User: The target is a DUF2283 domain-containing protein from a Verrucomicrobiota bacterium.

Target sequence: MSSVKHMLFVRSSKPPIVEIDSESGGVYVRFSDKAVAKTIERQSDGPIITVDVDRQGEVVGIEGLCFTEFSLSQILRQASVRADRVDLSKARFRTAASAHAAAVA

Starting nanobody, numbered sequentially rather than by an antibody scheme: QVQLVESGGGLVQPGRSLRLSCAASGYIPSNASRAWYRQAPGKQRELVASIYRSGITKYADSVKGRFTISRDNGKNTVYLQMNSLKPEDTAVYYCNVLYGDYWGQGTQVTVSS

Co-folded model of the target and the binder:
């Protein structure tokens, strides 16, 4: 049985920012700008998932590697993160500029 | 705002080593995912090495076994240890905090006899 100690919570109701770096294959779902106190690695088949938490143990963000495709609800489920106060339909998506050096003036 | 300062570049002979540093001023998480890129004259910027929140590292094939990325979480600093340097490693090296568009000015590494 998955215990309460596996489940982490997003306290904020602010929509997340989803940051995608296609070159590295990394995705970061950011819920909060609070300082990260601890990073927790989650057991998963395929994607590598880590959860950043603040000093109160509440979720700051989720890093995922090796996704071929994903949804926010799937990422939350695989990370064992509850974000019940967040309207995920309002998430904003940003791409990282890591691969396009020619765009740097 | 985050500012990144690369250092440790220089002119070295082939086969020698250099250690690059990238210090962040301003707030980033101490375990933030970090990367080193390089750009040689006339070439596109390429990913050299990355280190993720999990501690997993990735390397370009051309540097695997010679370069090591590491970080000092207490100093908000990421390092690139470059061993067995070759002339084709000549480039400006940039650090980056992954998923954002924060770049430093870079540090020149020149490998030549």

Expert: All structures and binding outcomes here are predictions, with no experiments behind them.

User: The binder's CDR1 residue Asn31 hydrogen-bonds to target Thr39. Is N31S deleterious to binding?

Expert: No, it is predicted to be advantageous and becomes the current lead. Ser31 keeps the bond, and its shorter side chain may fit more comfortably.

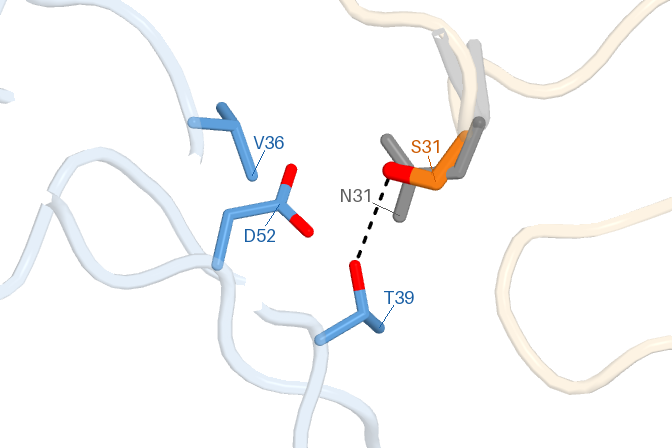
N31S, with the old side chain gray, the new one orange, and target Val36, Thr39 and Asp52 blue. These views use one predicted model apiece and draw its polar contacts as dashes; a bond that most other predictions lack is treated as absent in the text.

User: In CDR2, Arg53 rests against target Tyr28, salt-bridges to Asp52 and Glu63, and hydrogen-bonds to Glu63 through its own backbone. Predict the consequence of R53K.

Expert: Probably weaker engagement. Lysine still pairs with target Asp52 but loses Tyr28 and the bonds to Glu63. Arginine's broad guanidinium group seems to offer more than charge alone.

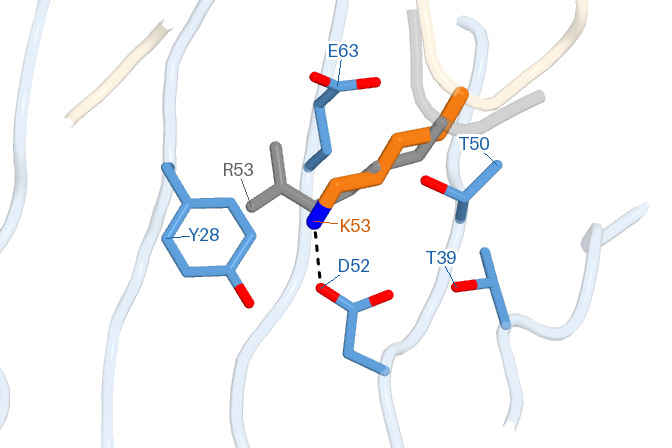
R53K among target Tyr28, Asp52 and Glu63.

User: Besides Arg53, consider binder Ser54, which grazes target Glu41, Ile48, Thr50 and Glu63, and CDR3's Tyr99, which lies against target Glu19, Asp21, Gly26, Val27 and Tyr28 and hydrogen-bonds to Glu63. Does R53W+S54R+Y99D at least match the current lead?

Expert: No, it is predicted to fall far short, with no reliable placement. Aspartate may be repelled by the acidic surface, but this candidate cannot separate the edits.

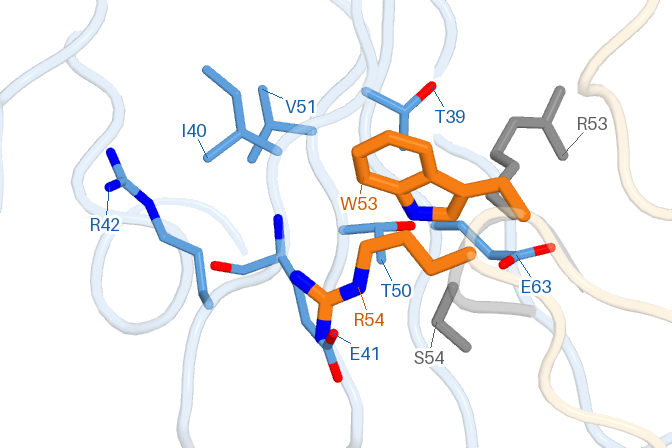
R53W+S54R overlaid on the earlier pose, near target Thr39, Glu41, Thr50 and Glu63.

User: Is binding diminished by R53W alone, replacing the arginine that bridges target Asp52 and Glu63?

Expert: Yes, predicted binding is greatly diminished, and the pose is uncertain. Tryptophan cannot form those salt bridges and may be too bulky here.

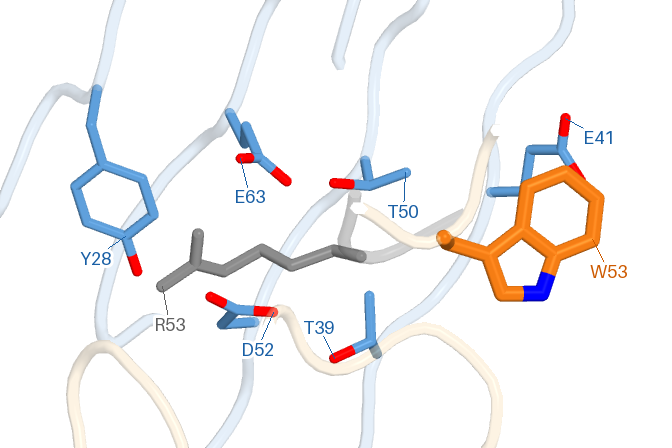
R53W beside target Tyr28, Asp52 and Glu63.

User: Binder Ser54 sits near target Glu41, binder Tyr99 bonds to target Glu63, and CDR3's Asp101 brushes target Ala96. Is S54K+Y99H+D101L deleterious?

Expert: Yes, it is predicted to be deleterious. No dependable pose emerges. Histidine might cover less surface than tyrosine, though any of the edits could be responsible.

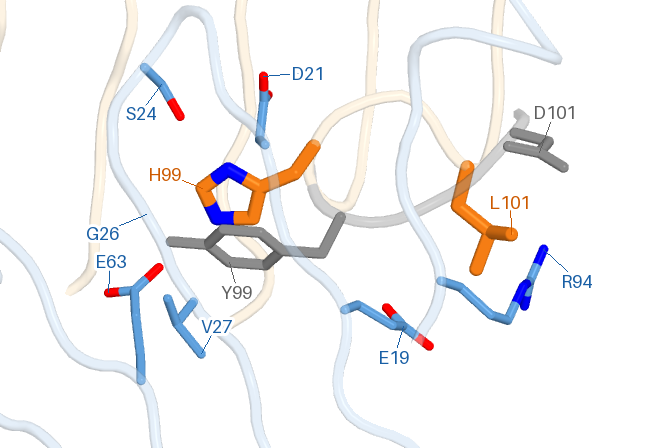
Y99H+D101L overlaid on the earlier pose, near target Glu19, Asp21, Glu63 and Arg94.

User: What does S54N do to engagement, given serine's light contact with target Glu41, Ile48, Thr50 and Glu63?

Expert: It probably weakens it. Asparagine grazes target Leu65 instead of Glu63. Binder Arg53 gains packing against target Asp52, while binder Tyr52 loses it against target Glu63, suggesting that the larger residue disturbs its neighbours.

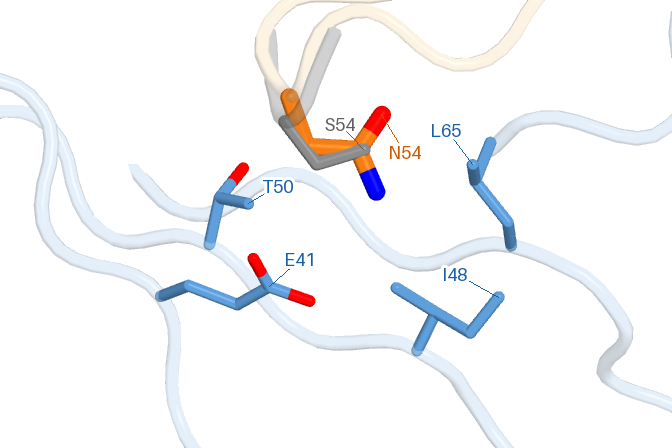
S54N with target Glu41, Ile48, Thr50 and Leu65.

User: CDR2's Tyr52 lies against target Ser24, Glu63 and Leu65. I need something at least as good as the current lead. Does Y52F clear that bar?

Expert: Yes, it is predicted to surpass it, so Y52F joins N31S. The ring keeps the same partners. Dropping the hydroxyl may avoid burying a polar group beside target Leu65.

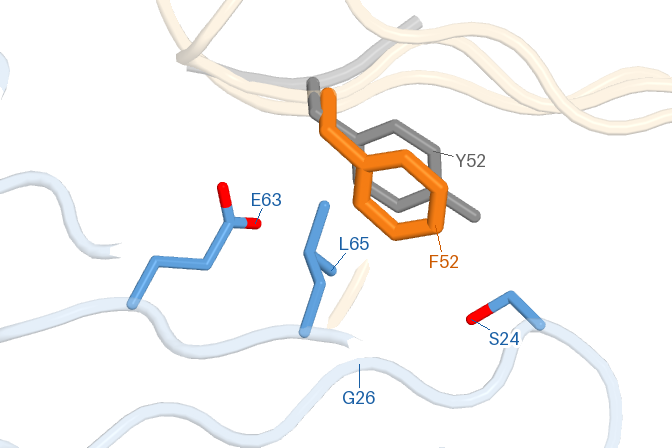
Y52F against target Ser24, Glu63 and Leu65.

User: CDR2's Ser50 only just reaches target Ser24. Is binding diminished with S50I?

Expert: Yes, modelled binding drops sharply. Isoleucine makes fuller contact with target Ser24, so the contacts don't explain the loss. Its branched side chain might crowd nearby binder residues.

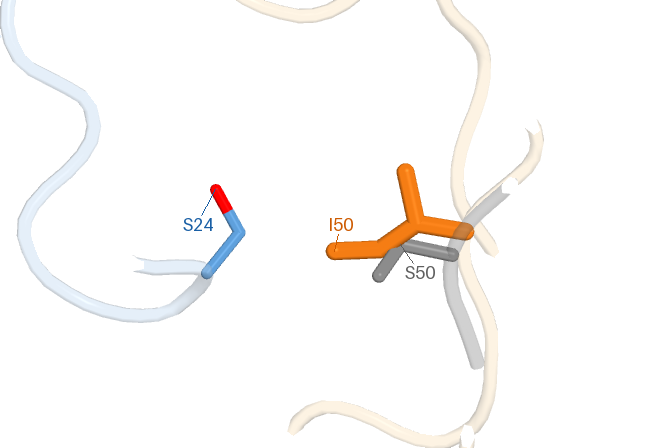
S50I next to target Ser24.

User: CDR1's Tyr27 leans on target Ala35 and hydrogen-bonds to the backbone of Val36. Is Y27T deleterious?

Expert: No, it is predicted to be about neutral, and the current lead keeps tyrosine. Threonine makes no consistent target contact, which suggests those interactions contribute little.

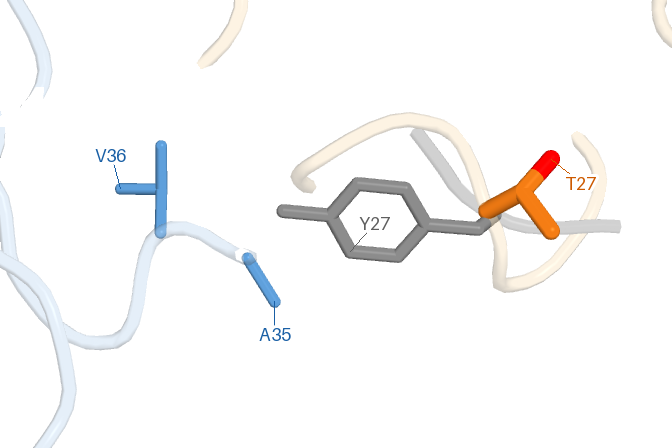
Y27T near target Ala35 and Val36.

User: Binder Phe52 contacts target Ser24, Glu63 and Leu65. Predict the consequence of F52H.

Expert: Probably much weaker engagement, with no well-defined pose. Histidine is smaller and more polar than phenylalanine, and this patch appears to prefer a nonpolar ring.

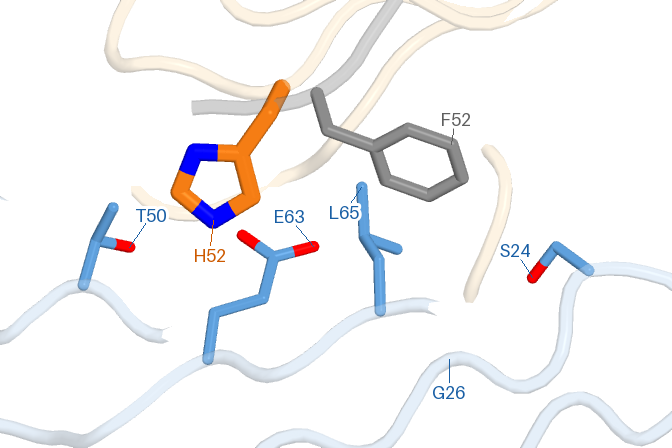
F52H among target Ser24, Glu63 and Leu65.

User: CDR3's Leu98 skims target Asp21 and Ser24. Is L98S at least as good as the current lead?

Expert: No, it falls far short in the predictions and cannot be placed reliably. Such light contacts hardly explain that; leucine may instead support the loop carrying binder Tyr99.

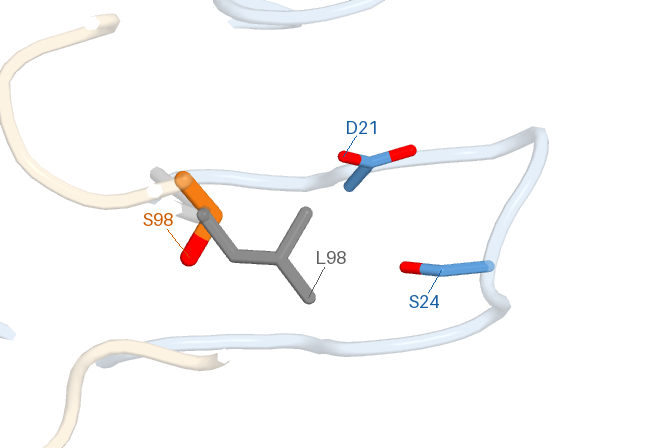
L98S overlaid on the earlier pose, beside target Asp21 and Ser24.

User: CDR1's Ser33 hydrogen-bonds to target Glu63. Does S33N diminish binding?

Expert: Yes, expected binding is greatly diminished, and the complex is poorly defined. Asparagine can also donate hydrogen bonds, but it may be too long for this spot.

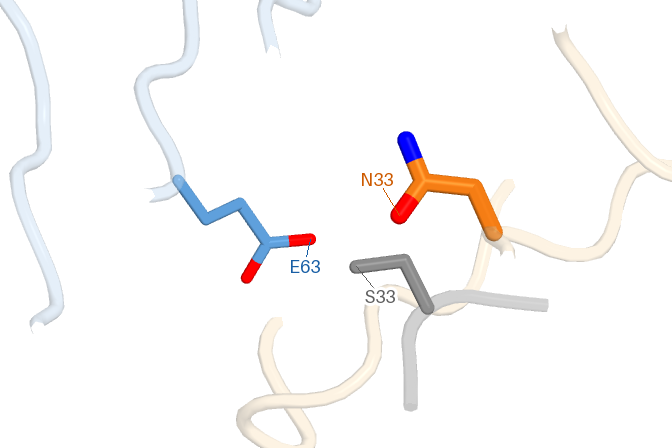
S33N facing target Glu63.

User: Is S33A deleterious, given that same bond between serine and target Glu63?

Expert: Yes, it is predicted to be strongly deleterious, again without a trustworthy pose. Alanine is small but lacks the hydroxyl, so the position seems to need both compactness and a donor.

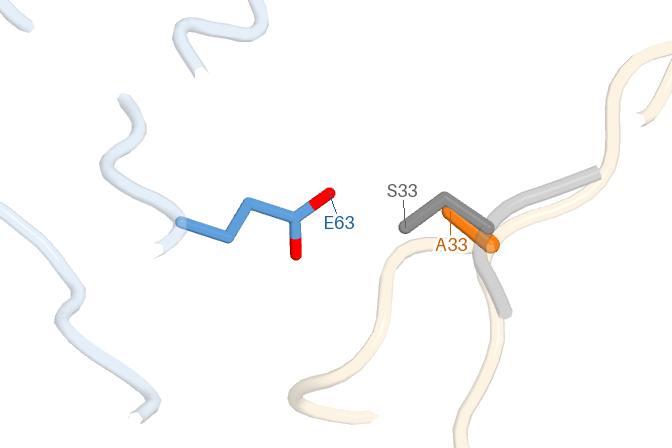
S33A overlaid on the earlier pose, facing target Glu63.

User: Binder Ser31 hydrogen-bonds to target Thr39. What should S31D do to engagement?

Expert: Probably weaken it greatly. No convincing pose emerges. Unlike serine or asparagine, aspartate is negatively charged, and nearby target Asp52 may repel it.

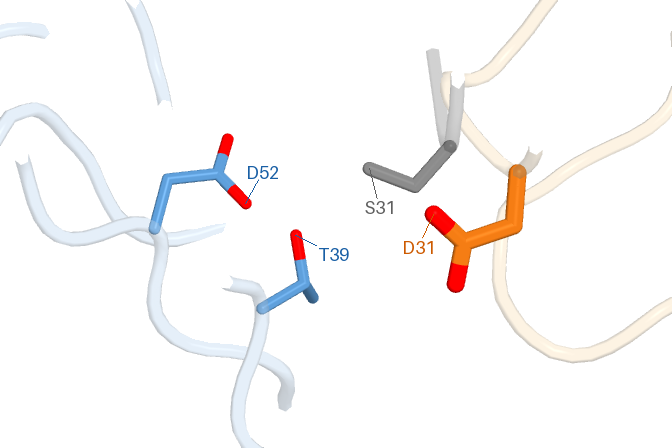
S31D near target Thr39 and Asp52.

User: Binder Asp101 now brushes target His100. Does D101G clear the bar set by the current lead?

Expert: Yes, it surpasses it in predicted binding and is carried forward. Glycine has no lasting target contact, but binder Trp103 now rests against target His100. Removing a negative charge near an acidic target, or loosening CDR3, may help.

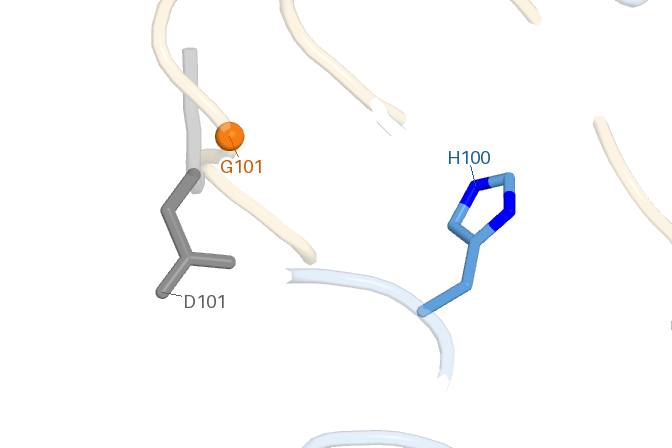
D101G beside target His100.

User: CDR1's Ile28 has no regular target contact, CDR2's Ile56 sits against target Ile48, and CDR3's Gly100 grazes target Glu19. Is binding diminished with I28L+I56Y+G100I?

Expert: No, predicted binding is enhanced, and this candidate becomes the current lead. Binder Tyr56 spans target Ile48, Leu65 and Cys66, while binder Ile100 skims target Glu19 and Arg30. Binder Leu28 makes no consistent contact, and Trp103 loses its packing against target His100. Broader hydrophobic coverage is a plausible reason, but no single edit can be credited.

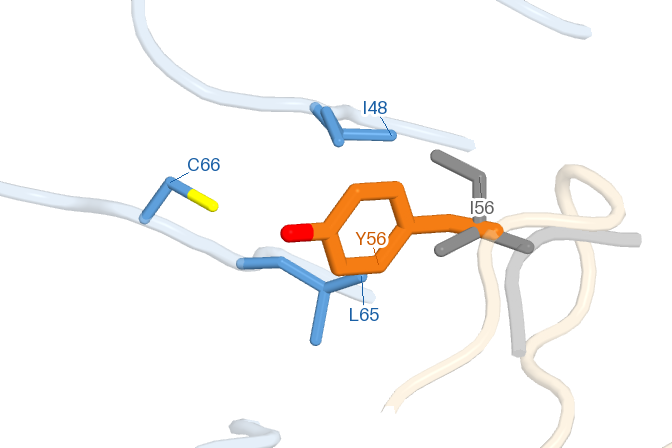
I56Y against target Ile48, Leu65 and Cys66.

User: Binder Leu98 still lightly touches target Asp21 and Ser24. Is L98H deleterious?

Expert: Yes, severely so in the predictions, which give no reliable pose. With serine and histidine both faring badly, hydrophobic support of the loop seems likely to matter.

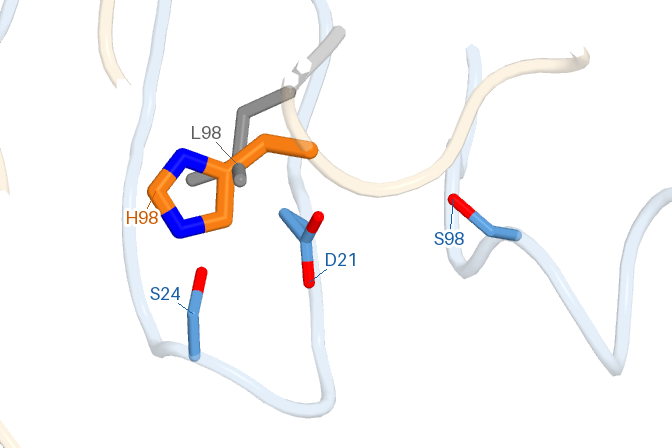
L98H overlaid on the earlier pose, near target Asp21, Ser24 and Ser98.

User: Binder Tyr56 covers target Ile48, Leu65 and Cys66. Predict the consequence of Y56M.

Expert: Probably far weaker engagement. The binder shifts, and methionine meets target Thr39 instead. A flexible chain may hold the hydrophobic patch less well than a ring or branched isoleucine.

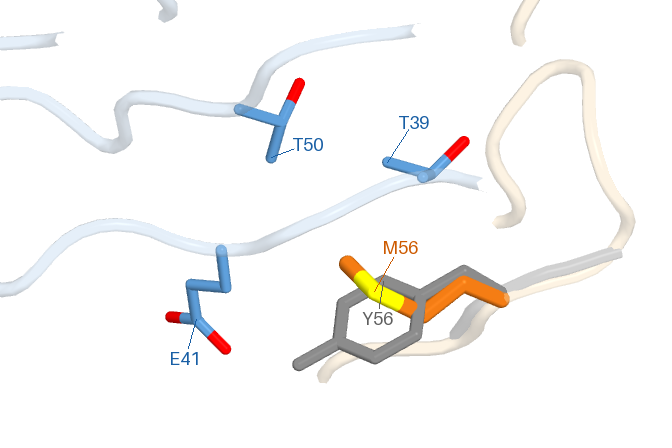
Y56M with the old binder overlaid on the new pose, near target Thr39, Glu41 and Thr50.

User: Binder Arg53 now lies against target Tyr28, Thr39 and Thr50 while bridging Asp52 and Glu63. Does R53L at least match the current lead?

Expert: No, it is predicted to fall far short, with its placement unresolved. Leucine, like tryptophan, offers those acids no positive charge, which probably explains why lysine loses less.

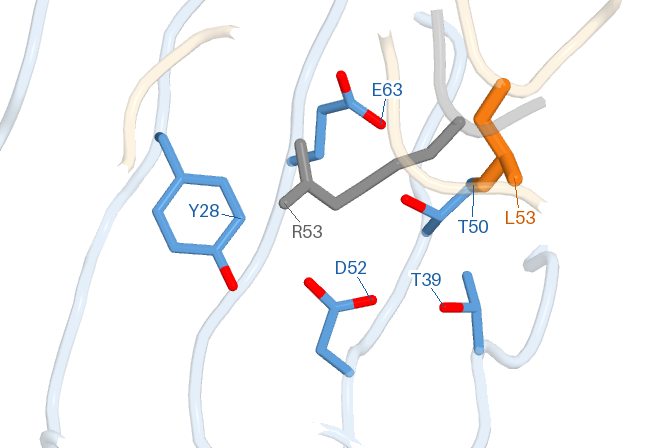
R53L among target Tyr28, Thr39, Thr50, Asp52 and Glu63.

User: Which design is best overall?

Expert: The one carrying I28L+N31S+Y52F+I56Y+G100I+D101G. It is predicted to bind far better than the start, with a confidently modelled interface.

Final sequence: QVQLVESGGGLVQPGRSLRLSCAASGYLPSSASRAWYRQAPGKQRELVASIFRSGYTKYADSVKGRFTISRDNGKNTVYLQMNSLKPEDTAVYYCNVLYIGYWGQGTQVTVSS

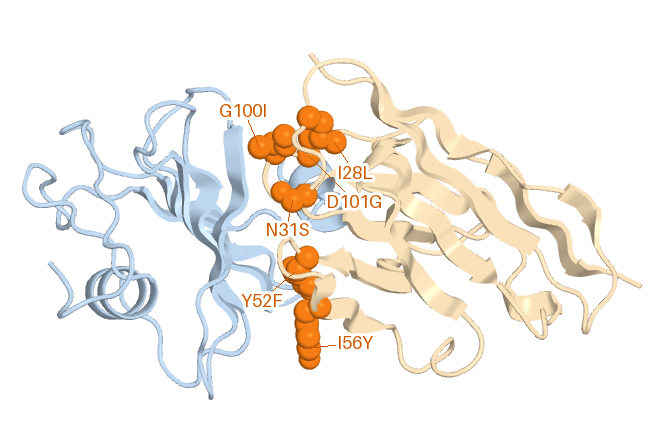
The final complex, with the target pale blue, the binder pale orange, and side chains that differ from the start as orange spheres.

User: What does this target want from a binder?

Expert: The predictions favor hydrogen-bond donors around target Glu63: the binder's compact Ser33, its Arg53, which also pairs with target Asp52, and its Tyr99, whose importance is inferred from contacts because it is never edited alone.

They also favor rings over the target's Ile48 and Leu65 patch, with phenylalanine at binder position 52 and tyrosine at 56. Small serines suit binder positions 31, 50 and 54, leucine suits 98, and glycine is preferred to aspartate at 101. Binder Tyr27 appears replaceable.

In the binder, the predictions argue against replacing Arg53 or Ser33, and against negative charge at 31, extra bulk at 50 or 54, histidine at 52, methionine at 56 and polar residues at 98.